Researcher: The target is a solute-binding periplasmic protein from Enterobacteriaceae: MKSRVGVPWFQMGYQPGRYLVQWAHGKPLNVLLMPGPDNAGGSKEMVEGFRAAIAGSPVRIVDIALGDNDIEIQRNLLQEMLERHPEIDVVAGTAIAAEAAMGEGRNLKTPLTVVSFYLSHQVYRGLKRGRVIMAASDQMVWQGELAVEQAIRQLQGQSVSDMSAHDFSSDAEKCRP

The starting minibinder is: GDHEINLIGMLKNSDNVDEDVLELLEQFKSFDDDDDDDDKFVLVSYYIDKFKGTKFVTLTLKV

Modelled complex:
């Protein structure tokens, strides 16, 4: 098996799945996964990670909705999935999917829990306002790995703008308590 | 602040966990584009876990 330095896709799905198992505290959860486009390498790995994390638990994936990372596409996918699966408790997905879920959740009479596989400005706002319960960060302490990840994302057609900027060079004080 | 959030990040295998946690918090705060000065996140707790050779930290923040 070949090791890939700093490739976070499996872990980006695994960690939210593991969080949800703990968060559910033994209760069943019906999860819709919205991992982005089918033709992106990260989407499949994130799904595999999530599956691995929930295996043997009462958390289950009721469906996987694939589509381009576009807010209107994700919103339409979500609306279709909510009609097909009215039992959905949780949406776990890309930052764009989480944004769509926060918007759609405002129109629902029953709560919709939102989990994001990574950060964005909208996910940050959702976390601050209590609309998103958790997010994973794909920003790593391994700075050389970020450059490799950006190149891979470009080749896979994913937007680099969804990744957090990391500003070590402008820090006037690096070690504060 | 009236709720708690969770932020999960990957850590290097380093001996300075406190510095890694601070770096993750700075990454998180870099997504704040509001001019609101009352956006304070208070770190309540954290724990570190290891899965397949990779360390992860889960931060619980109060907003």
């Amino acid at each position: 098996m070949k090791s890939r330095v700093g490739v976070p896709w499996f872990q980006m799905g695994y960690q939210p799945g593991r969080y949800l198992v703990q968060w559910a505290h033994g209760k069943p959860l019906n999860v819709l996964l919205m991992p982005g486009p089918d033709n992106a390498g990260g989407s499949k790995e994130m799904v595999e990670g999530f599956r691995a994390a929930i295996a043997g638990s009462p958390v289950r994936i009721v469906d996987i909705a694939l589509g381009d990372n576009d807010i209107e596409i994700q919103r339409n996918l979500l609306q279709e999935m909510l009609e097909r699966h009215p039992e959905i408790d949780v949406v776990a997905g890309t930052a764009i999917a989480a944004e769509a879920a926060m918007g759609e959740g405002r129109n629902l009479k029953t709560p919709l829990t939102v989990v994001s596989f990574y950060l964005s400005h909208q996910v940050y706002r959702g976390l601050k306002r209590g609309r998103v319960i958790m997010a994973a960060s794909d920003q790593m302490v391994w700075q050389g790995e970020l450059a490799v990840e950006q190149a891979i994302r470009q080749l896979q057609g994913q937007s680099v703008s969804d990744m957090s900027a990391h500003d070590f060079s402008s820090d006037a004080e690096k070690c504060r308590p | 602040g009236d709720h708690e959030i969770n932020l999960i990040g990957m850590l290097k295998n380093s001996d300075n966990v406190d510095e890694d946690v601070l770096e993750l918090l700075e990454q998180f705060k870099s997504f704040d584009d509001d001019d609101d000065d009352d956006d304070k996140f208070v770190l309540v707790s954290y724990y570190i876990d290891k899965f397949k050779g990779t360390k992860f930290v889960t931060l619980t923040l109060k907003v």

All structures and binding outcomes here come from computation rather than measurement.

Trial 1 changes the binder's D to L at position 20, E to F at 23 and Q to H at 27. What happens?

Modeller: In the starting helix, D20 has no steady contact, E23 rests on target V141, and Q27 hydrogen-bonds to target S137 and touches Q139. The substitutions are predicted to weaken binding. No reliable pose emerges, so the cause is unclear.

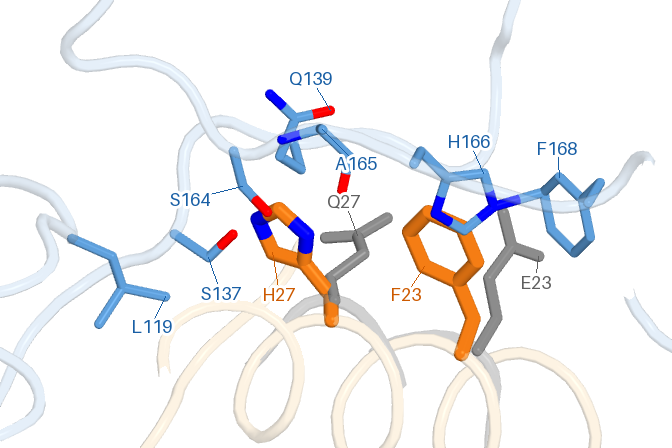
E to F at 23 and Q to H at 27 are overlaid on the earlier pose near target S137 and Q139, with old side chains gray, new ones orange and target residues blue. The close-ups each come from a single predicted structure, whose polar contacts are dashed; the description keeps to bonds found in a majority of the models.

Researcher: Trial 2 tries L to A at position 22, E to M at 23 and F to M at 31.

Modeller: L22 lacks a steady partner and E23 meets target V141. F31 lies against target L119, S120, H121 and Y124, with a backbone hydrogen bond to H121. Affinity is expected to fall. The variant cannot be placed confidently, though losing the aromatic ring may contribute.

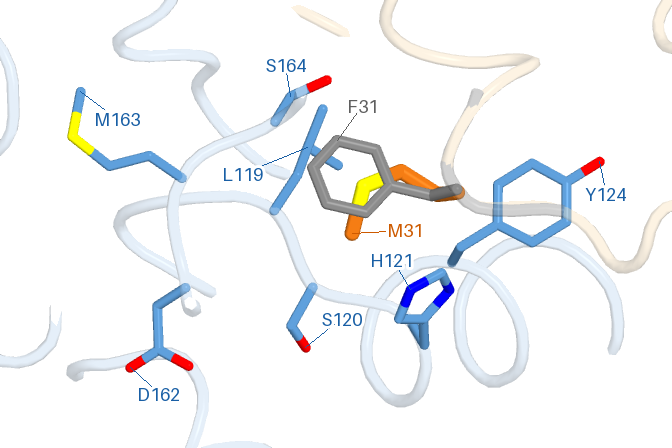
F to M at 31 is overlaid on the earlier pose near target L119, H121 and Y124.

Researcher: Trial 3 combines F to M at positions 31 and 41 with D to Q at 34.

Modeller: Both rings contact target Y124, and F41 also meets target K128, which D34 grazes. This set is predicted to weaken binding, again without a dependable pose. Flexible methionines may replace flat rings poorly. The starting design remains the reference, our best so far.

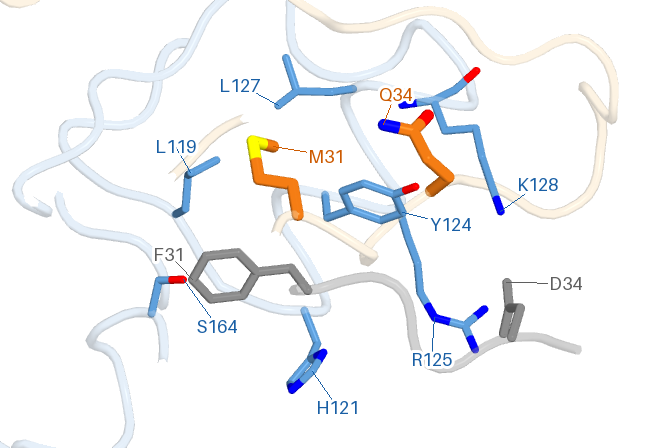
F to M at 31 and D to Q at 34 are overlaid on the earlier pose near target Y124 and K128.

Researcher: What about trial 4: N to H at position 6, F to Y at 31 and F to T at 56?

Modeller: N6 hydrogen-bonds to target Y19 and pairs its backbone with I133 and A135. F31 occupies the target's L119 to Y124 patch, and F56 touches target Q11 and Q15. Together these are expected to enhance affinity, giving a new reference. In a shifted pose, H6 keeps the pairing without the Y19 bond, Y31 retains its patch, T56 only brushes Q15, and binder F41 gains target L127. No single substitution can take credit.

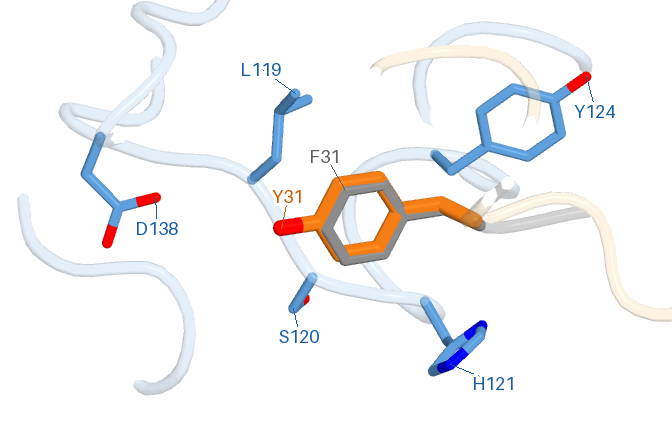
F to Y at 31 appears near target H121 and Y124, with the old binder overlaid on the new pose.

Researcher: Trial 5 is L to V at position 7.

Modeller: L7, in the first strand, leans on target L119. Valine is predicted to strengthen binding and is carried forward. It only grazes L119 and A135, but binder H6 bonds to target Y19 while losing M134, and binder M10 and F51 gain target M12 and Q11, respectively. A smaller, strand-favoring side chain may let the binder settle better.

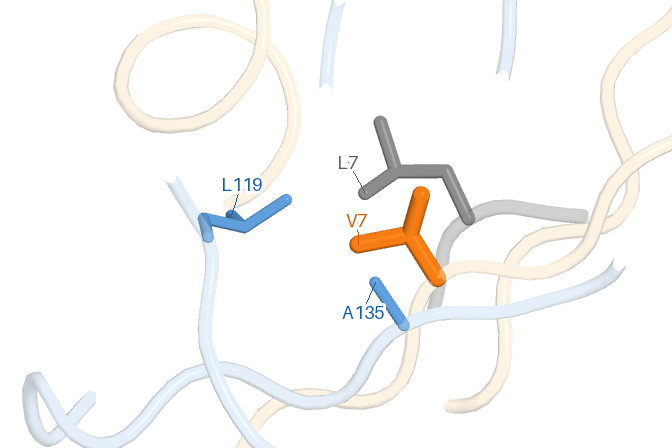
L to V at 7 is shown with target L119 and A135.

Researcher: Trial 6 makes E to D at position 23, V to K at 42 and V to L at 44.

Modeller: E23 touches target V141, while neither valine has a steady contact. A large drop in affinity is expected. D23 meets target M140, binder D33 loses its salt bridge to target R125, and binder D39 lets go of target K128. Changes in the second strand may disturb the preceding acidic loop.

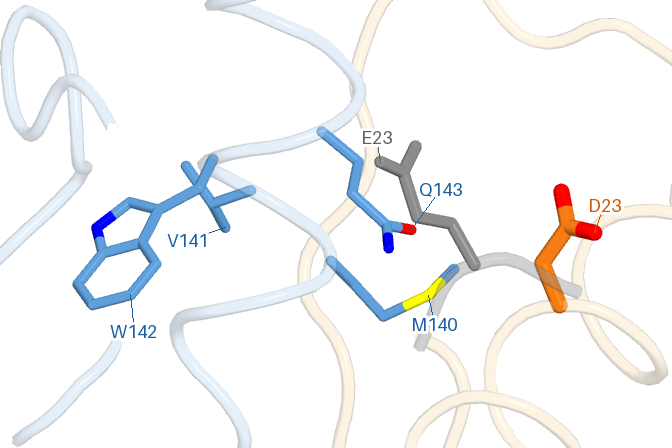
E to D at 23 is shown with target M140 and V141.

Researcher: Trial 7 has I to A at position 5, D to E at 18 and F to H at 51.

Modeller: I5 touches target L127, D18 has no regular partner, and F51 contacts target Q11 and Y14. The combination is predicted to strengthen binding and becomes the reference. A5 keeps L127, E18 stays unengaged, and H51 hydrogen-bonds to Y14 and rests against target R18. A polar ring may suit those neighbors, though its effect is not isolated.

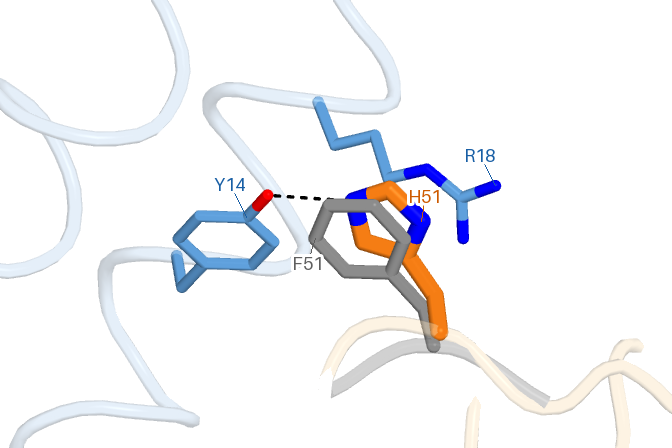
F to H at 51 appears near target Y14 and R18, with the old binder overlaid on the new pose.

Researcher: And trial 8, with E to H at position 19, L to M at 24 and D to E at 32?

Modeller: E19 has no lasting contact, L24 grazes target S137, and D32 lies against target Y124. These are expected to reduce affinity. M24 reaches target Q139 and E32 adds a hydrogen bond to Y124, so the contacts do not explain the loss.

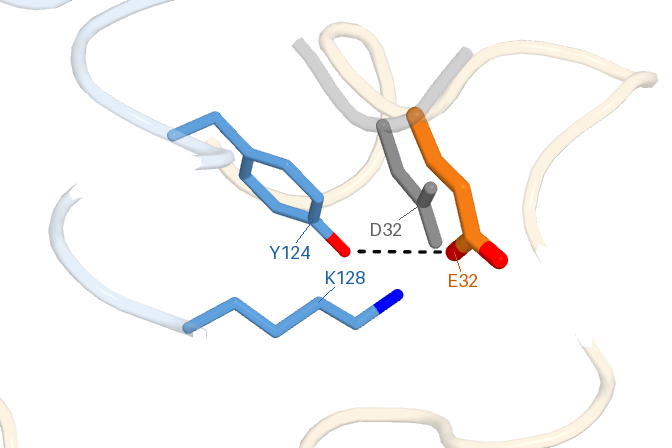
D to E at 32 is shown with target Y124 and K128.

Researcher: Trial 9 is M to V at position 10.

Modeller: M10 touches target Q11. Predicted binding is about the same, so the reference stays. V10 keeps Q11 and adds target P8 and a backbone bond with S137, suggesting an alternative fit of similar quality.

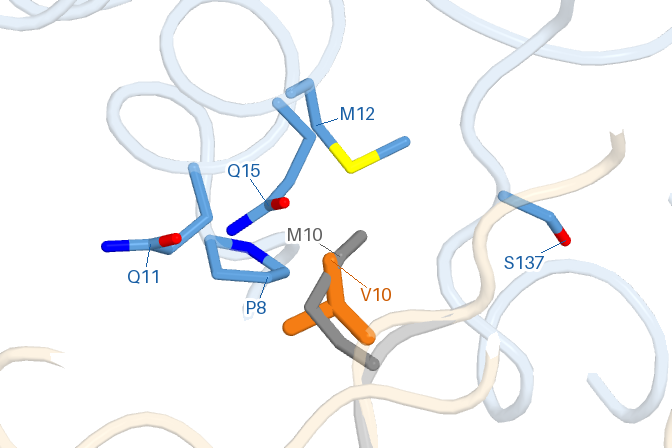
M to V at 10 appears near target P8, Q11 and S137, with the old binder overlaid on the new pose.

Researcher: Trial 10 brings M to L at position 10, F to Y at 28 and L to Y at 43.

Modeller: M10 meets target Q11, F28 nestles among target L119, Y124 and L127, and L43 lacks a steady partner. Binding is predicted to weaken greatly. L10 adds target P8 and Y43 skims target S161 and C175, but Y28 loses L119 and binder F41 loses Y124. The added hydroxyl at 28 may suit that greasy patch poorly.

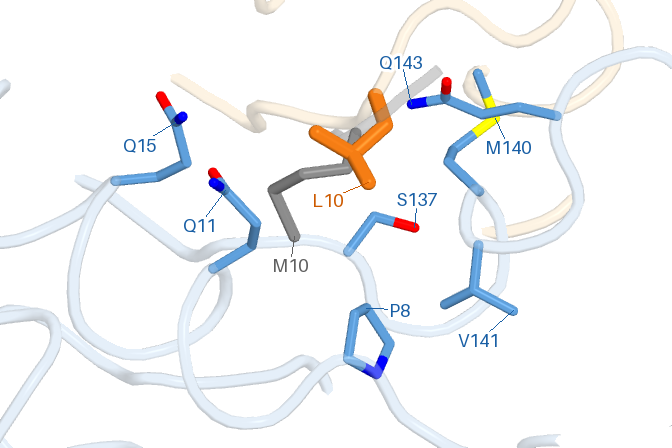
M to L at 10 is shown with target P8 and Q11.

Researcher: Trial 11 changes D to A at position 32.

Modeller: D32 sits in the loop against target Y124. Alanine is expected to reduce affinity. It keeps that contact and nearby loop residues gain others, leaving the decline unexplained.

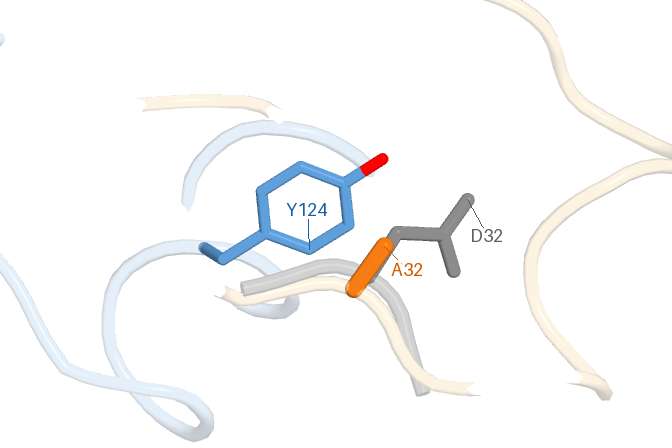
D to A at 32 appears near target Y124, with the old binder overlaid on the new pose.

Researcher: Trial 12 uses V to I at position 7, I to G at 8 and V to K at 42.

Modeller: V7 grazes target L119, L127 and A135, and V42 has no steady contact. I8 touches target Q15 and M134 and pairs its backbone with A135 and S137. Expected affinity hardly changes. I7 rests on L127, G8 keeps only the pairing, and binder G9 gains a backbone bond to Q15. New contacts may offset the lost side chain.

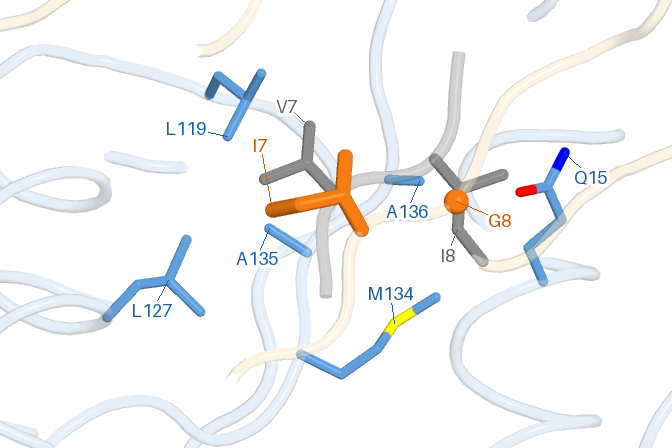
I to G at 8 and V to I at 7 are shown with target Q15, L127 and M134.

Researcher: Trial 13 is Y to D at position 46.

Modeller: Y46, in the second strand, only brushes target S170 and C175. This substitution is predicted to weaken binding sharply. D46 skims target L155 and Q156, while binder F28 loses target L127 and binder D33 loses its bridge to target R125. The tyrosine may support the binder's fold, and aspartate generally suits strands poorly.

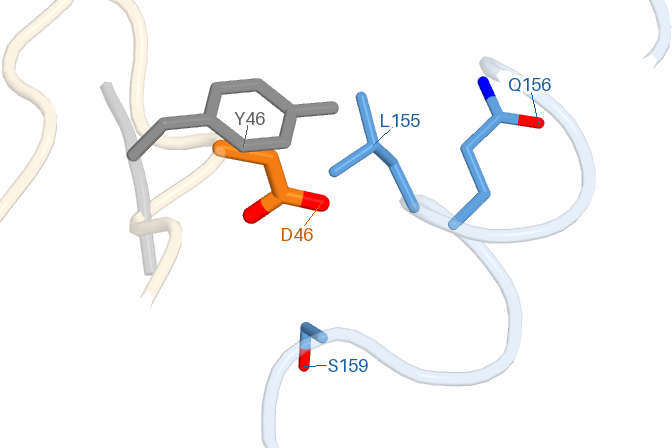
Y to D at 46 appears near target L155 and Q156, with the old binder overlaid on the new pose.

Researcher: Trial 14 joins I to G at position 8, E to D at 23 and D to A at 32.

Modeller: I8 contacts target Q15 and M134, E23 grazes target M140 and V141, and D32 touches target Y124. Predicted binding stays level, and the reference holds. G8 retains backbone pairing, D23 brushes target W142, and A32 keeps Y124. New bonds from binder G9 and Y47 to target Q15 and Q22 may balance the cost A32 carries alone.

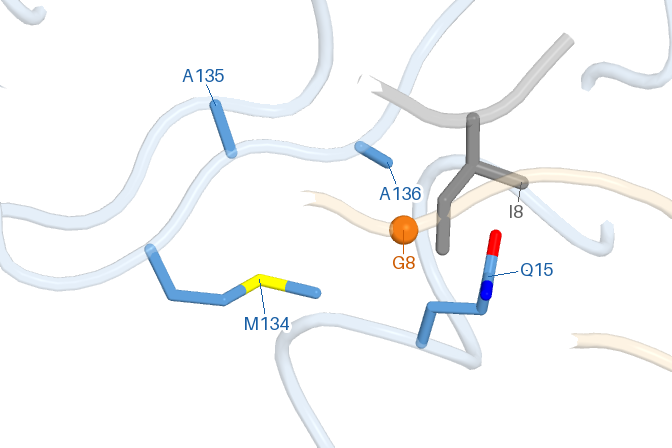
I to G at 8 is shown with target Q15, M134 and A135.

Researcher: Trial 15 makes L to M at position 11, Y to V at 31 and L to R at 43.

Modeller: L11 skims target M140 and V141, Y31 covers target L119, S120, H121 and Y124, and L43 has no regular partner. These are expected to reduce affinity substantially, with no trustworthy pose. Valine may be too small for the patch, although the other substitutions could contribute.

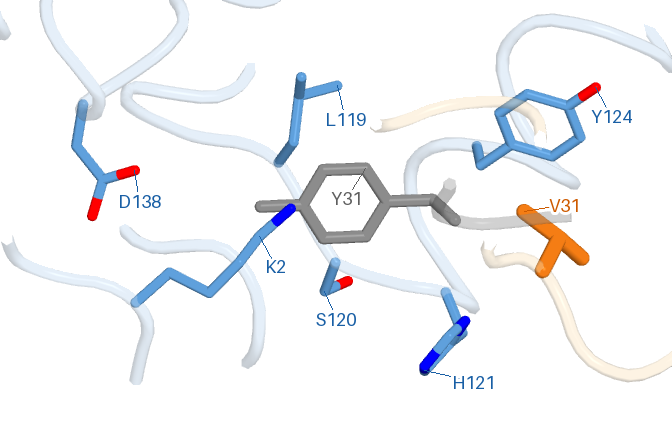
Y to V at 31 is overlaid on the earlier pose near target L119, H121 and Y124.

Researcher: Trial 16 tries L to M at position 22, E to D at 23 and E to Q at 26.

Modeller: Of these helix residues, only E23 reaches the target, lightly, at M140 and V141. Weaker binding is predicted. M22 gains target F168, while D23 and Q26 have no steady contact, which offers no clear explanation.

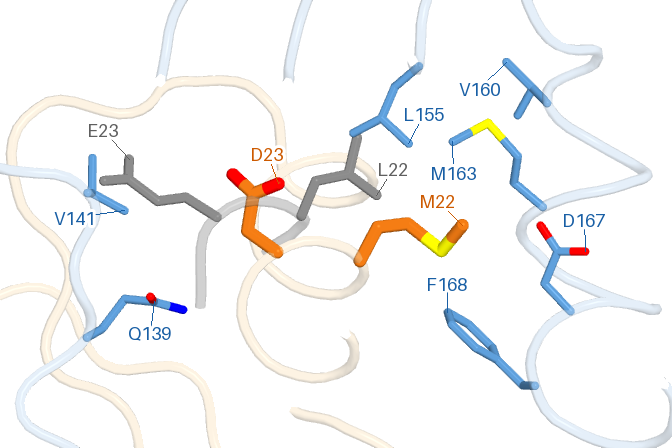
L to M at 22 and E to D at 23 are shown with target V141 and F168.

Researcher: Which design is best overall?

Modeller: The one carrying the substitutions from trials 4, 5 and 7. Its interface is confidently modelled, and it is predicted to bind far more strongly than the start: GDHEAHVIGMLKNSDNVEEDVLELLEQFKSYDDDDDDDDKFVLVSYYIDKHKGTKTVTLTLKV

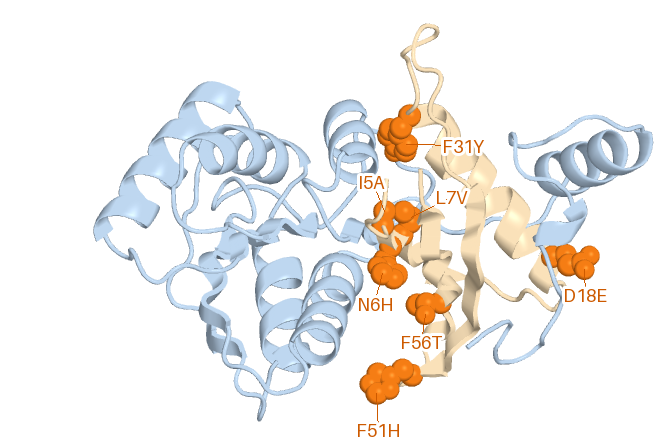
The final complex shows the target in pale blue and the binder in pale orange, with side chains that differ from the start as orange spheres.

Researcher: What does this target want from a binder?

Modeller: The predictions favor a strand whose backbone at positions 6 and 8 pairs with target I133, A135 and S137, with valine preferred over leucine at 7. They favor aromatic rings around target L119, Y124 and L127, supplied by binder F28, F41 and F or Y at 31.

Polar contacts surround that core in the favored design. Binder D33, D37 and D49 form salt bridges with target R125, K128 and R18, respectively. Binder H6, H51 and T54 hydrogen-bond to target Y19, Y14 and Q11, and binder H3 bonds to the target backbone around K128.

The predictions argue against aspartate at 46 and alanine alone at 32. Less certainly, since other substitutions accompany them, they disfavor tyrosine at 28 and nonaromatic residues at 31.